Side-chain swaps in a minibinder against a PadR regulator

The target is a transcription regulator PadR N-terminal domain-containing protein from Bacillota.

Target sequence: MIGGSTNLLVLTLLQEQDRYGYEMIKELESRSDRTFLFKEGTLYPVLHKLENNGLVTSYMAKGETGKERKYYKITGKGQKQLAEEKQTWETFSVSVNKVIGGNAHAFS

Starting minibinder sequence: MSARLRRMFDILFPILMGLNLLYMFYFMLRDRAERAGDRRAARRYQRILDRIDRDIDRASRRYFEVMAMQ

Modelled complex:
Amino acid sequence: MIGGSTNLLVLTLLQEQDRYGYEMIKELESRSDRTFLFKEGTLYPVLHKLENNGLVTSYMAKGETGKERKYYKITGKGQKQLAEEKQTWETFSVSVNKVIGGNAHAFS
Amino acid sequence: MSARLRRMFDILFPILMGLNLLYMFYFMLRDRAERAGDRRAARRYQRILDRIDRDIDRASRRYFEVMAMQ
Repeated sequence: MIGGSTNLLVLTLLQEQDRYGYEMIKELESRSDRTFLFKEGTLYPVLHKLENNGLVTSYMAKGETGKERKYYKITGKGQKQLAEEKQTWETFSVSVNKVIGGNAHAFS
Repeated sequence: MSARLRRMFDILFPILMGLNLLYMFYFMLRDRAERAGDRRAARRYQRILDRIDRDIDRASRRYFEVMAMQ
């Protein structure tokens, strides 16, 4: 589950656009209001595993500062995996909410 | 890749994920302590965060060292 959730987060960012590692760390921190804090030492092994499994590829390109950076790109296999994991998450989330009171009226 | 190297990757990866999860947990605890004005607890949590960060760095280096052995 934890590994699958990390894949979901990273692949979601890469579905939007190609990104380099540090950019992804900052984006996850920002979007989650600091709930998802990935250290560089953890994110790069995740990216390596995704690439090794064929879910992403990488290439070198110049970033905004003109420095060479390693960009990651989601593959077709990665997009398929992402769609499957999104569906799984949606089903799980709905089920959790049914138990804890996910009635929209209850929150209004 | 040899079965031995593959087994080492299978061990190191969950260790890294677990360490990062602990980092997130103690980060939240430190933030709560800071908001509550409990500076002693916040400093204690910061020391734990610093140790976890070092452990992540070591495990990550080991992961890529194993990869380089092929």

Every structure and binding effect described here is computed rather than measured.

The first design makes the binder swaps L16F and N20D, and is predicted to bind much worse than the start. In the starting binder's first helix, L16 rests against target P45, while N20 hydrogen-bonds to target T42 and the backbone of L37 and K39. The variant has no reliable bound arrangement. Aspartate cannot donate hydrogen bonds as asparagine does, a plausible cause, though the bulkier F16 may contribute. The start remains the incumbent, the best design so far and the basis for the next.

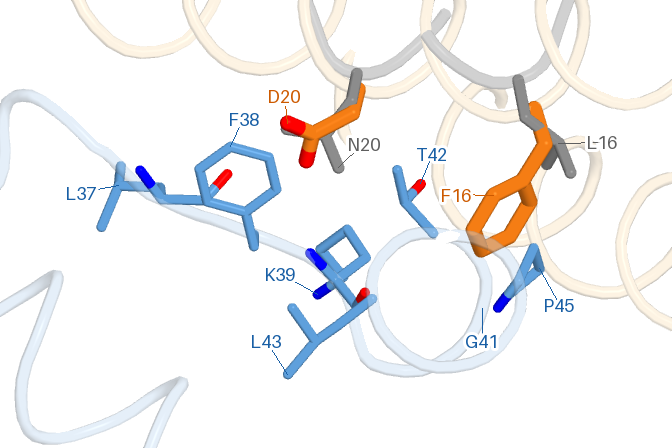
L16F and N20D overlaid on the earlier pose near target L37, K39, T42 and P45, with old side chains gray, new ones orange and target residues blue. Here and below, any dashes link polar atoms that lie close in one sampled model; the text follows the consensus of the predictions, so the two can differ.

M28R with F64R is predicted to improve binding. Binder position 28 goes from no steady contact to grazing target T35. On the second helix, F64 lies against target Y44, P45 and H48, whereas R64 only brushes Y44. Elsewhere, binder F9 gains contact with target H48, and binder L16 and I56 with target T42, though binder S60 loses a backbone hydrogen bond. The benefit may come from this resettling, and neither swap can be credited alone. Both carry forward.

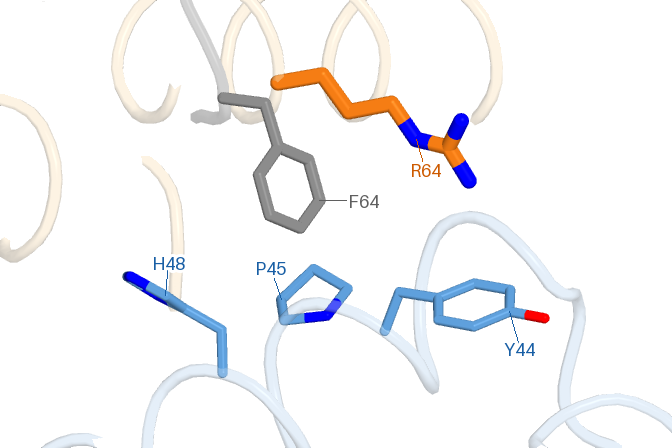
F64R beside target Y44, P45 and H48.

For F27H, the predicted effect is positive. In the first helix, F27 touches target loop residues R34 and L37, and histidine keeps only L37. A smaller, more polar ring may suit this spot near a charged residue, but the contacts do not explain the gain. H27 joins the incumbent.

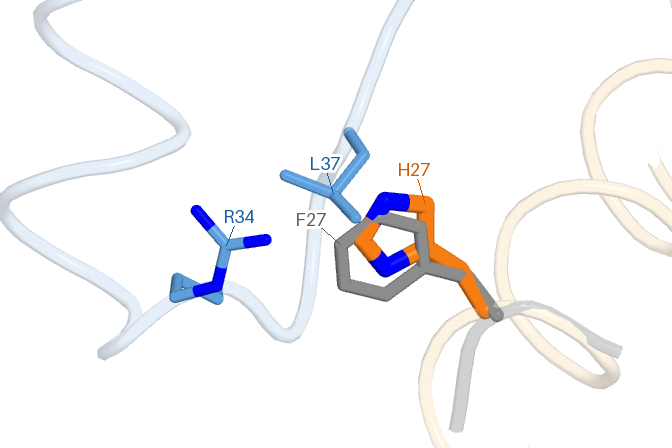
F27H beside target R34 and L37.

The H27G design is predicted to bind more weakly than the incumbent. Where histidine leans on target L37, glycine hardly reaches it. Removing the side chain probably costs packing, and glycine also tends to destabilize helices. H27 stays.

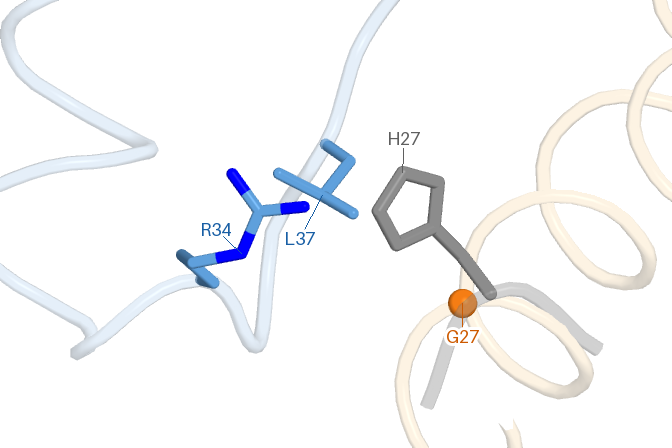
H27G with target R34 and L37.

F9Y is predicted to impair binding severely. This first-helix ring shifts from target H48 to K49, and binder Y63 also stops packing against H48. The added hydroxyl may be hard to accommodate in the original position, disturbing the aromatic cluster around the target histidine. The incumbent keeps F9.

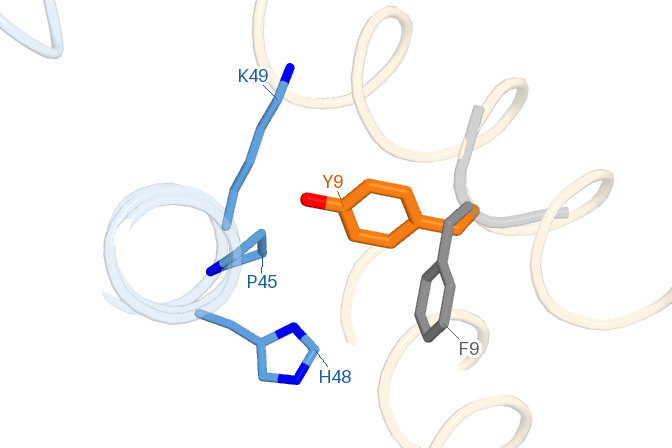
F9Y near target P45, H48 and K49.

With H27Y, the design is predicted to bind far worse and is set aside. Tyrosine lies against target L37 just as histidine does, but the salt bridge between binder D31 and target R34 disappears. These contacts alone do not account for so large a drop.

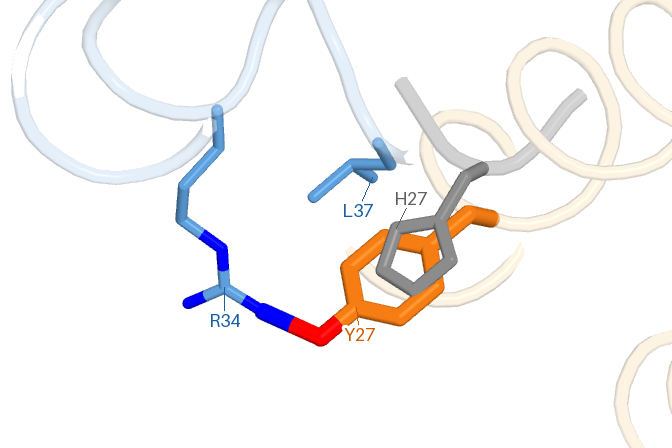
H27Y next to target R34 and L37.

The predicted effect of D53K is strongly negative. D53, on the binder's second helix, forms a salt bridge with target K39, and with lysine there the binder cannot be placed with confidence. Turning an attraction into a repulsion between positive charges is the likely reason. D53 is retained.

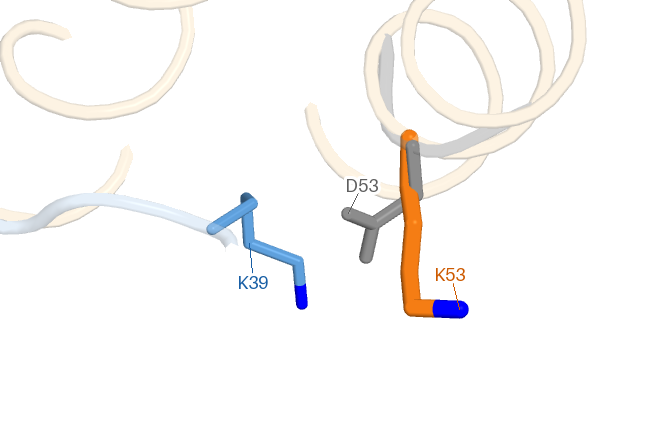
D53K overlaid on the earlier pose, beside target K39.

A design combining F13L and N20H is predicted to bind much more weakly. Binder F13 covers target P45, V46 and K49, while binder N20 hydrogen-bonds where a target loop meets a helix. No dependable complex emerges for the variant. Leucine offers less surface and histidine may be too large for the asparagine's niche, but their effects cannot be separated. Neither is kept.

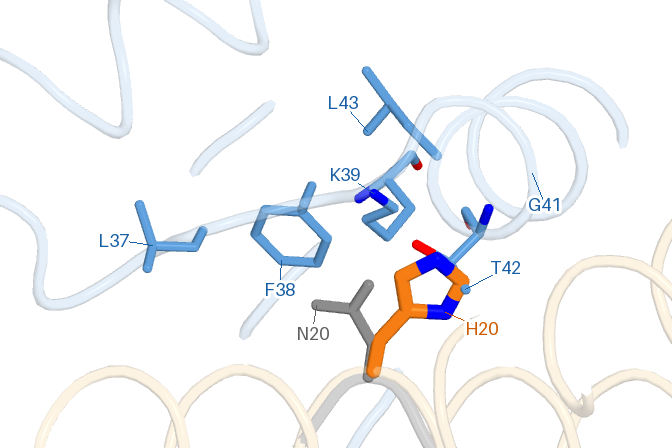
N20H overlaid on the earlier pose, among target L37, F38, K39 and T42.

Together, F13E and H27R are predicted to impair binding greatly. The rings that meet target P45, V46 and K49 at one site and target L37 at the other both give way to charged side chains, and the bound position becomes uncertain. Charge against mostly nonpolar surfaces is a plausible problem at either site. The incumbent stands.

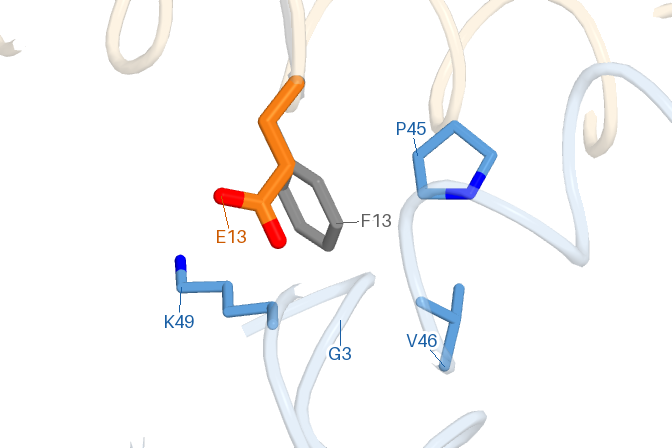
F13E overlaid on the earlier pose, near target P45, V46 and K49.

The P14N design is predicted to bind more tightly. Neither residue at binder position 14 touches the target steadily, although binder Y63 now gains contact with target Y44. Proline interrupts a helix's backbone hydrogen bonding, so replacing it may let the first helix present its neighbors more favorably. This design becomes the incumbent.

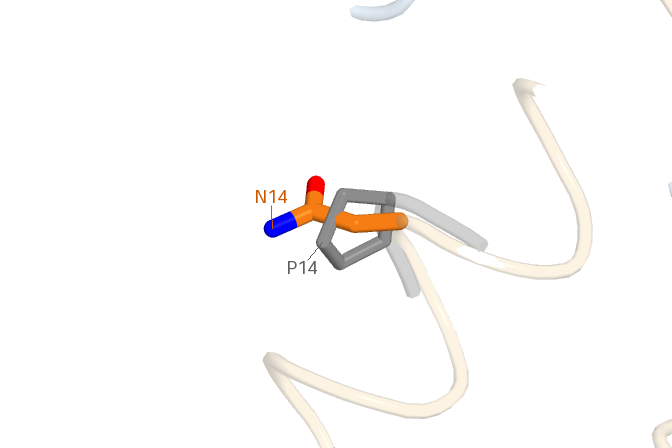
P14N, with no target residue close enough to be drawn.

H27W leaves predicted binding about the same. Tryptophan keeps the contact with target L37 and also reaches R34, but binder Y23 loses its contact with L37 and binder D31 its salt bridge to R34. The added packing may roughly offset those losses. The incumbent retains H27.

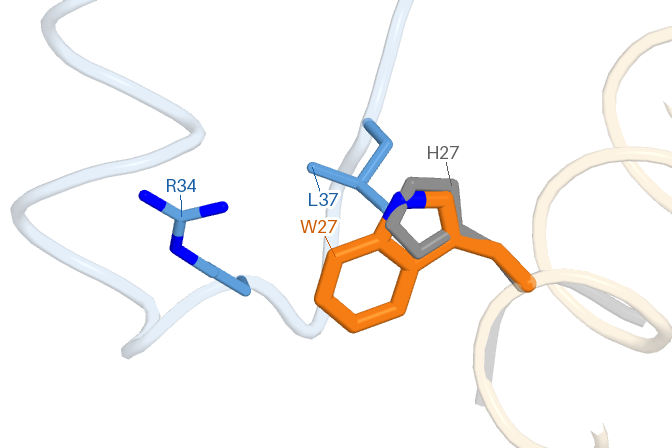
H27W alongside target R34 and L37.

Pairing F9S with I56N gives a strongly negative predicted effect. Serine loses the contact that F9 makes with target H48. On the second helix, N56 still touches target K39 but exchanges isoleucine's packing against T42 for a hydrogen bond. Binder L16 also leaves target T42, and binder Y63 lets go of target H48. The new polar contacts, including a salt bridge from binder D10 to target K49, apparently do not compensate. Both swaps are dropped.

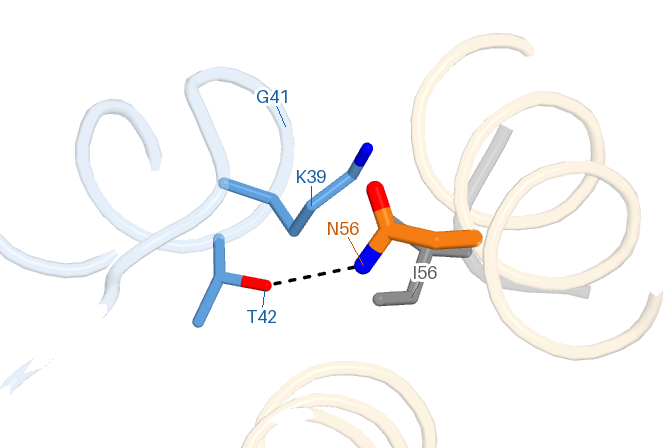
I56N near target K39, G41 and T42.

On its own, F13E gives a design that is predicted to bind much worse. Glutamate forms a salt bridge with target K49 but gives up the ring's packing across P45, V46 and K49. This single swap suggests that covering the nonpolar patch matters more than pairing with the lysine's charge. F13 stays.

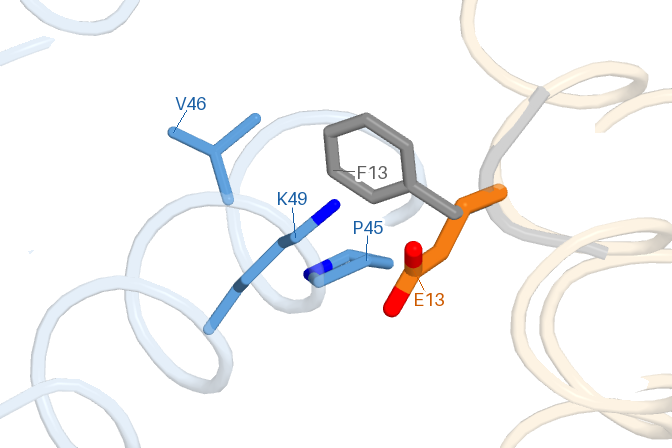
F13E beside target P45, V46 and K49.

M67T is predicted to make little difference to binding. Near the end of the second helix, methionine touches target Y44 and H48. The shorter threonine keeps only H48, while binder R64 settles against target Y44, perhaps making up the difference. The incumbent is unchanged.

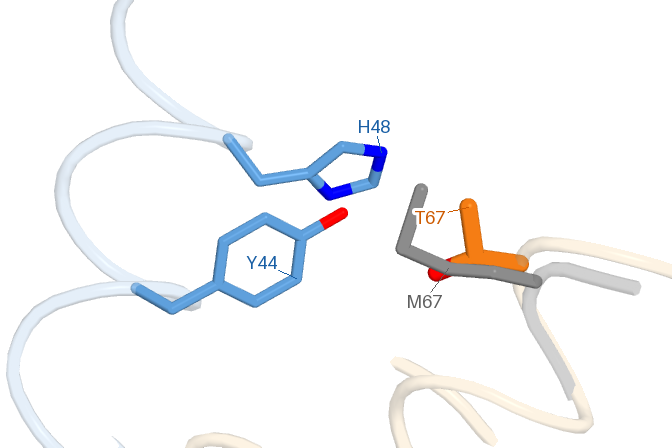
M67T with target Y44 and H48.

The design carrying M24I and H27R is predicted to bind far more weakly. Binder M24 lies against target F36 and L37, with binder H27 also on L37, and the variant's placement is too uncertain to assign contacts. Branched isoleucine may fit this loop less well than flexible methionine, or arginine may be repelled by target R34. Neither swap carries forward.

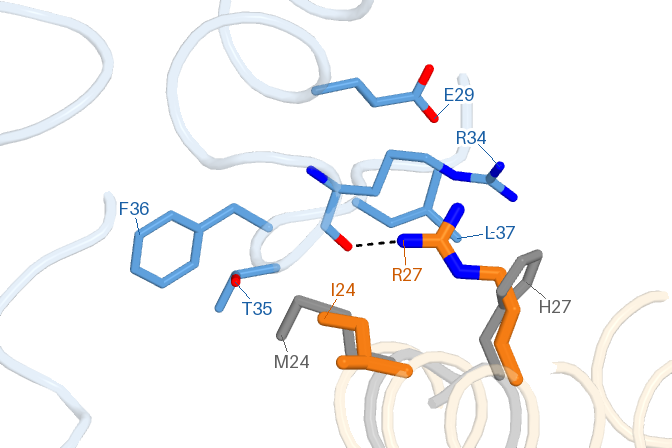
M24I and H27R near target R34, T35, F36 and L37.

F13E combined with D53Y is predicted to impair binding sharply. The pair removes both the ring over target P45 and V46 and the negative partner of target K39, and no trustworthy pose results. F13E already carries a large predicted penalty alone, so this design says little about tyrosine at binder position 53. Both are discarded.

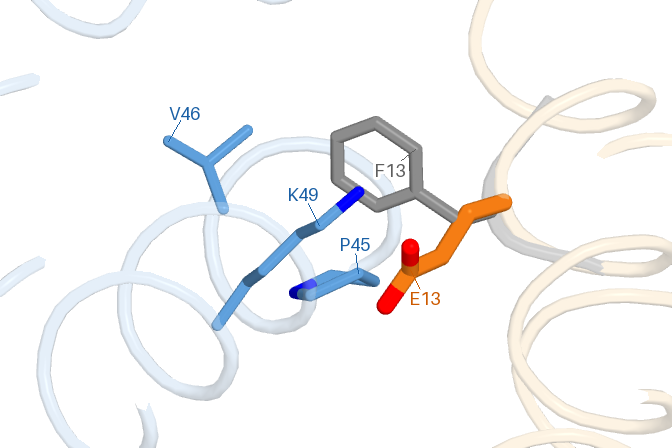
F13E superimposed on the earlier pose, with target P45, V46 and K49.

For M17L, the predicted effect is large and negative. In the incumbent's first helix, M17 reaches target I2, T42 and V46, whereas the leucine variant finds no well-defined position on the target. Both side chains are hydrophobic, so shape is the likely issue: methionine is longer, unbranched and better able to bend into a narrow space. M17 remains.

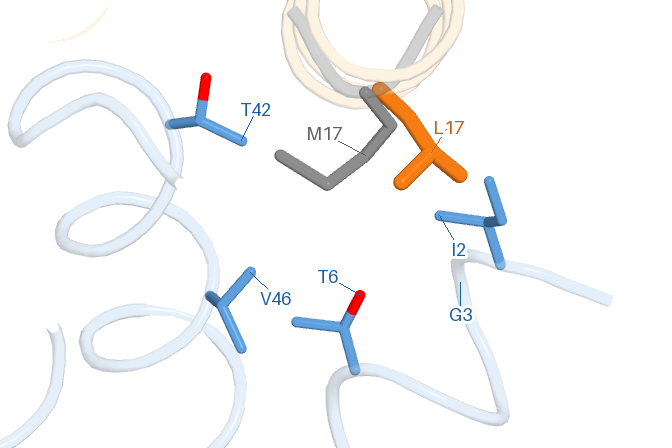
M17L among target I2, T42 and V46.

With M67E, the design is predicted to bind better. Methionine only rests against target Y44 and H48, while glutamate hydrogen-bonds to both and still lies along Y44. Binder R64 also gains packing against that tyrosine. The carboxylate probably suits this site because the target's hydroxyl and imidazole groups can both donate hydrogen bonds. E67 enters the incumbent.

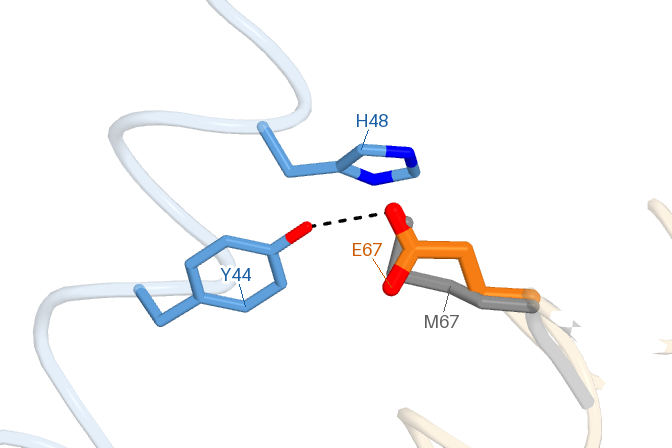
M67E beside target Y44 and H48.

F9L plus M24L is predicted to impair binding substantially. L9 only skims target H48, where phenylalanine makes steady contact, and L24 keeps target L37 but trades F36 for T35. Binder Y23 also loses target L37. Binder S60 regains its hydrogen bond to the backbone of target G41, and binder E67 adds packing with target H48, but these apparently cannot replace the lost aromatic contacts. Either swap could be responsible, and neither is kept.

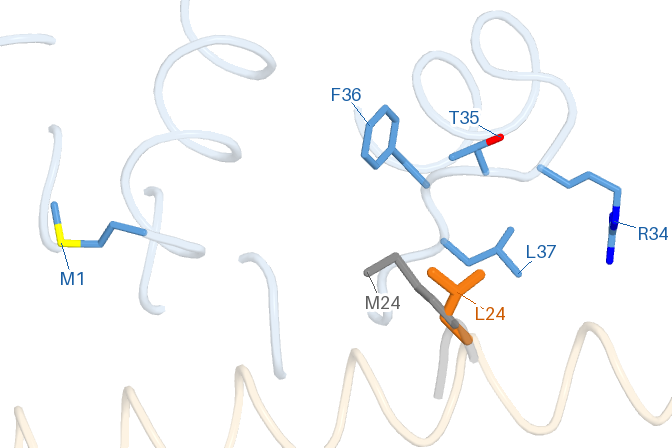
M24L near target T35, F36 and L37.

The best design overall carries P14N, F27H, M28R, F64R and M67E. It is predicted to bind far better than the start, with a confidently modelled interface.

Final sequence: MSARLRRMFDILFNILMGLNLLYMFYHRLRDRAERAGDRRAARRYQRILDRIDRDIDRASRRYREVEAMQ

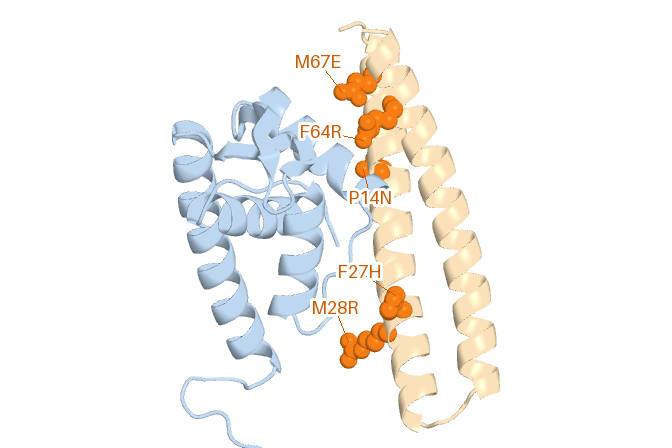
The final complex, with the target pale blue, the binder pale orange and side chains that differ from the start as orange spheres.

Against this target, the predictions favor a first helix with closely fitted nonpolar side chains: F9 against target H48, F13 over target P45, V46 and K49, M17 against target T42 and V46, and M24 on target F36 and L37. Single swaps support binder positions 9, 13 and 17, where tyrosine, glutamate and leucine, respectively, are changes to avoid. The case for M24, and for a nonpolar I56 on the second helix, rests on paired swaps.

The predictions favor polar binder residues where they have matching partners: an acid at 53 for target K39, a glutamate at 67 alongside Y63 for target Y44 and H48, and probably asparagine at 20 for target T42 and the L37 backbone. A positive charge facing target K39 is strongly disfavored. At binder position 27, histidine and tryptophan fare about equally, while phenylalanine, glycine and especially tyrosine fall behind histidine. Away from direct contact, the predictions prefer asparagine to proline at position 14, inside the helix that carries much of the interface.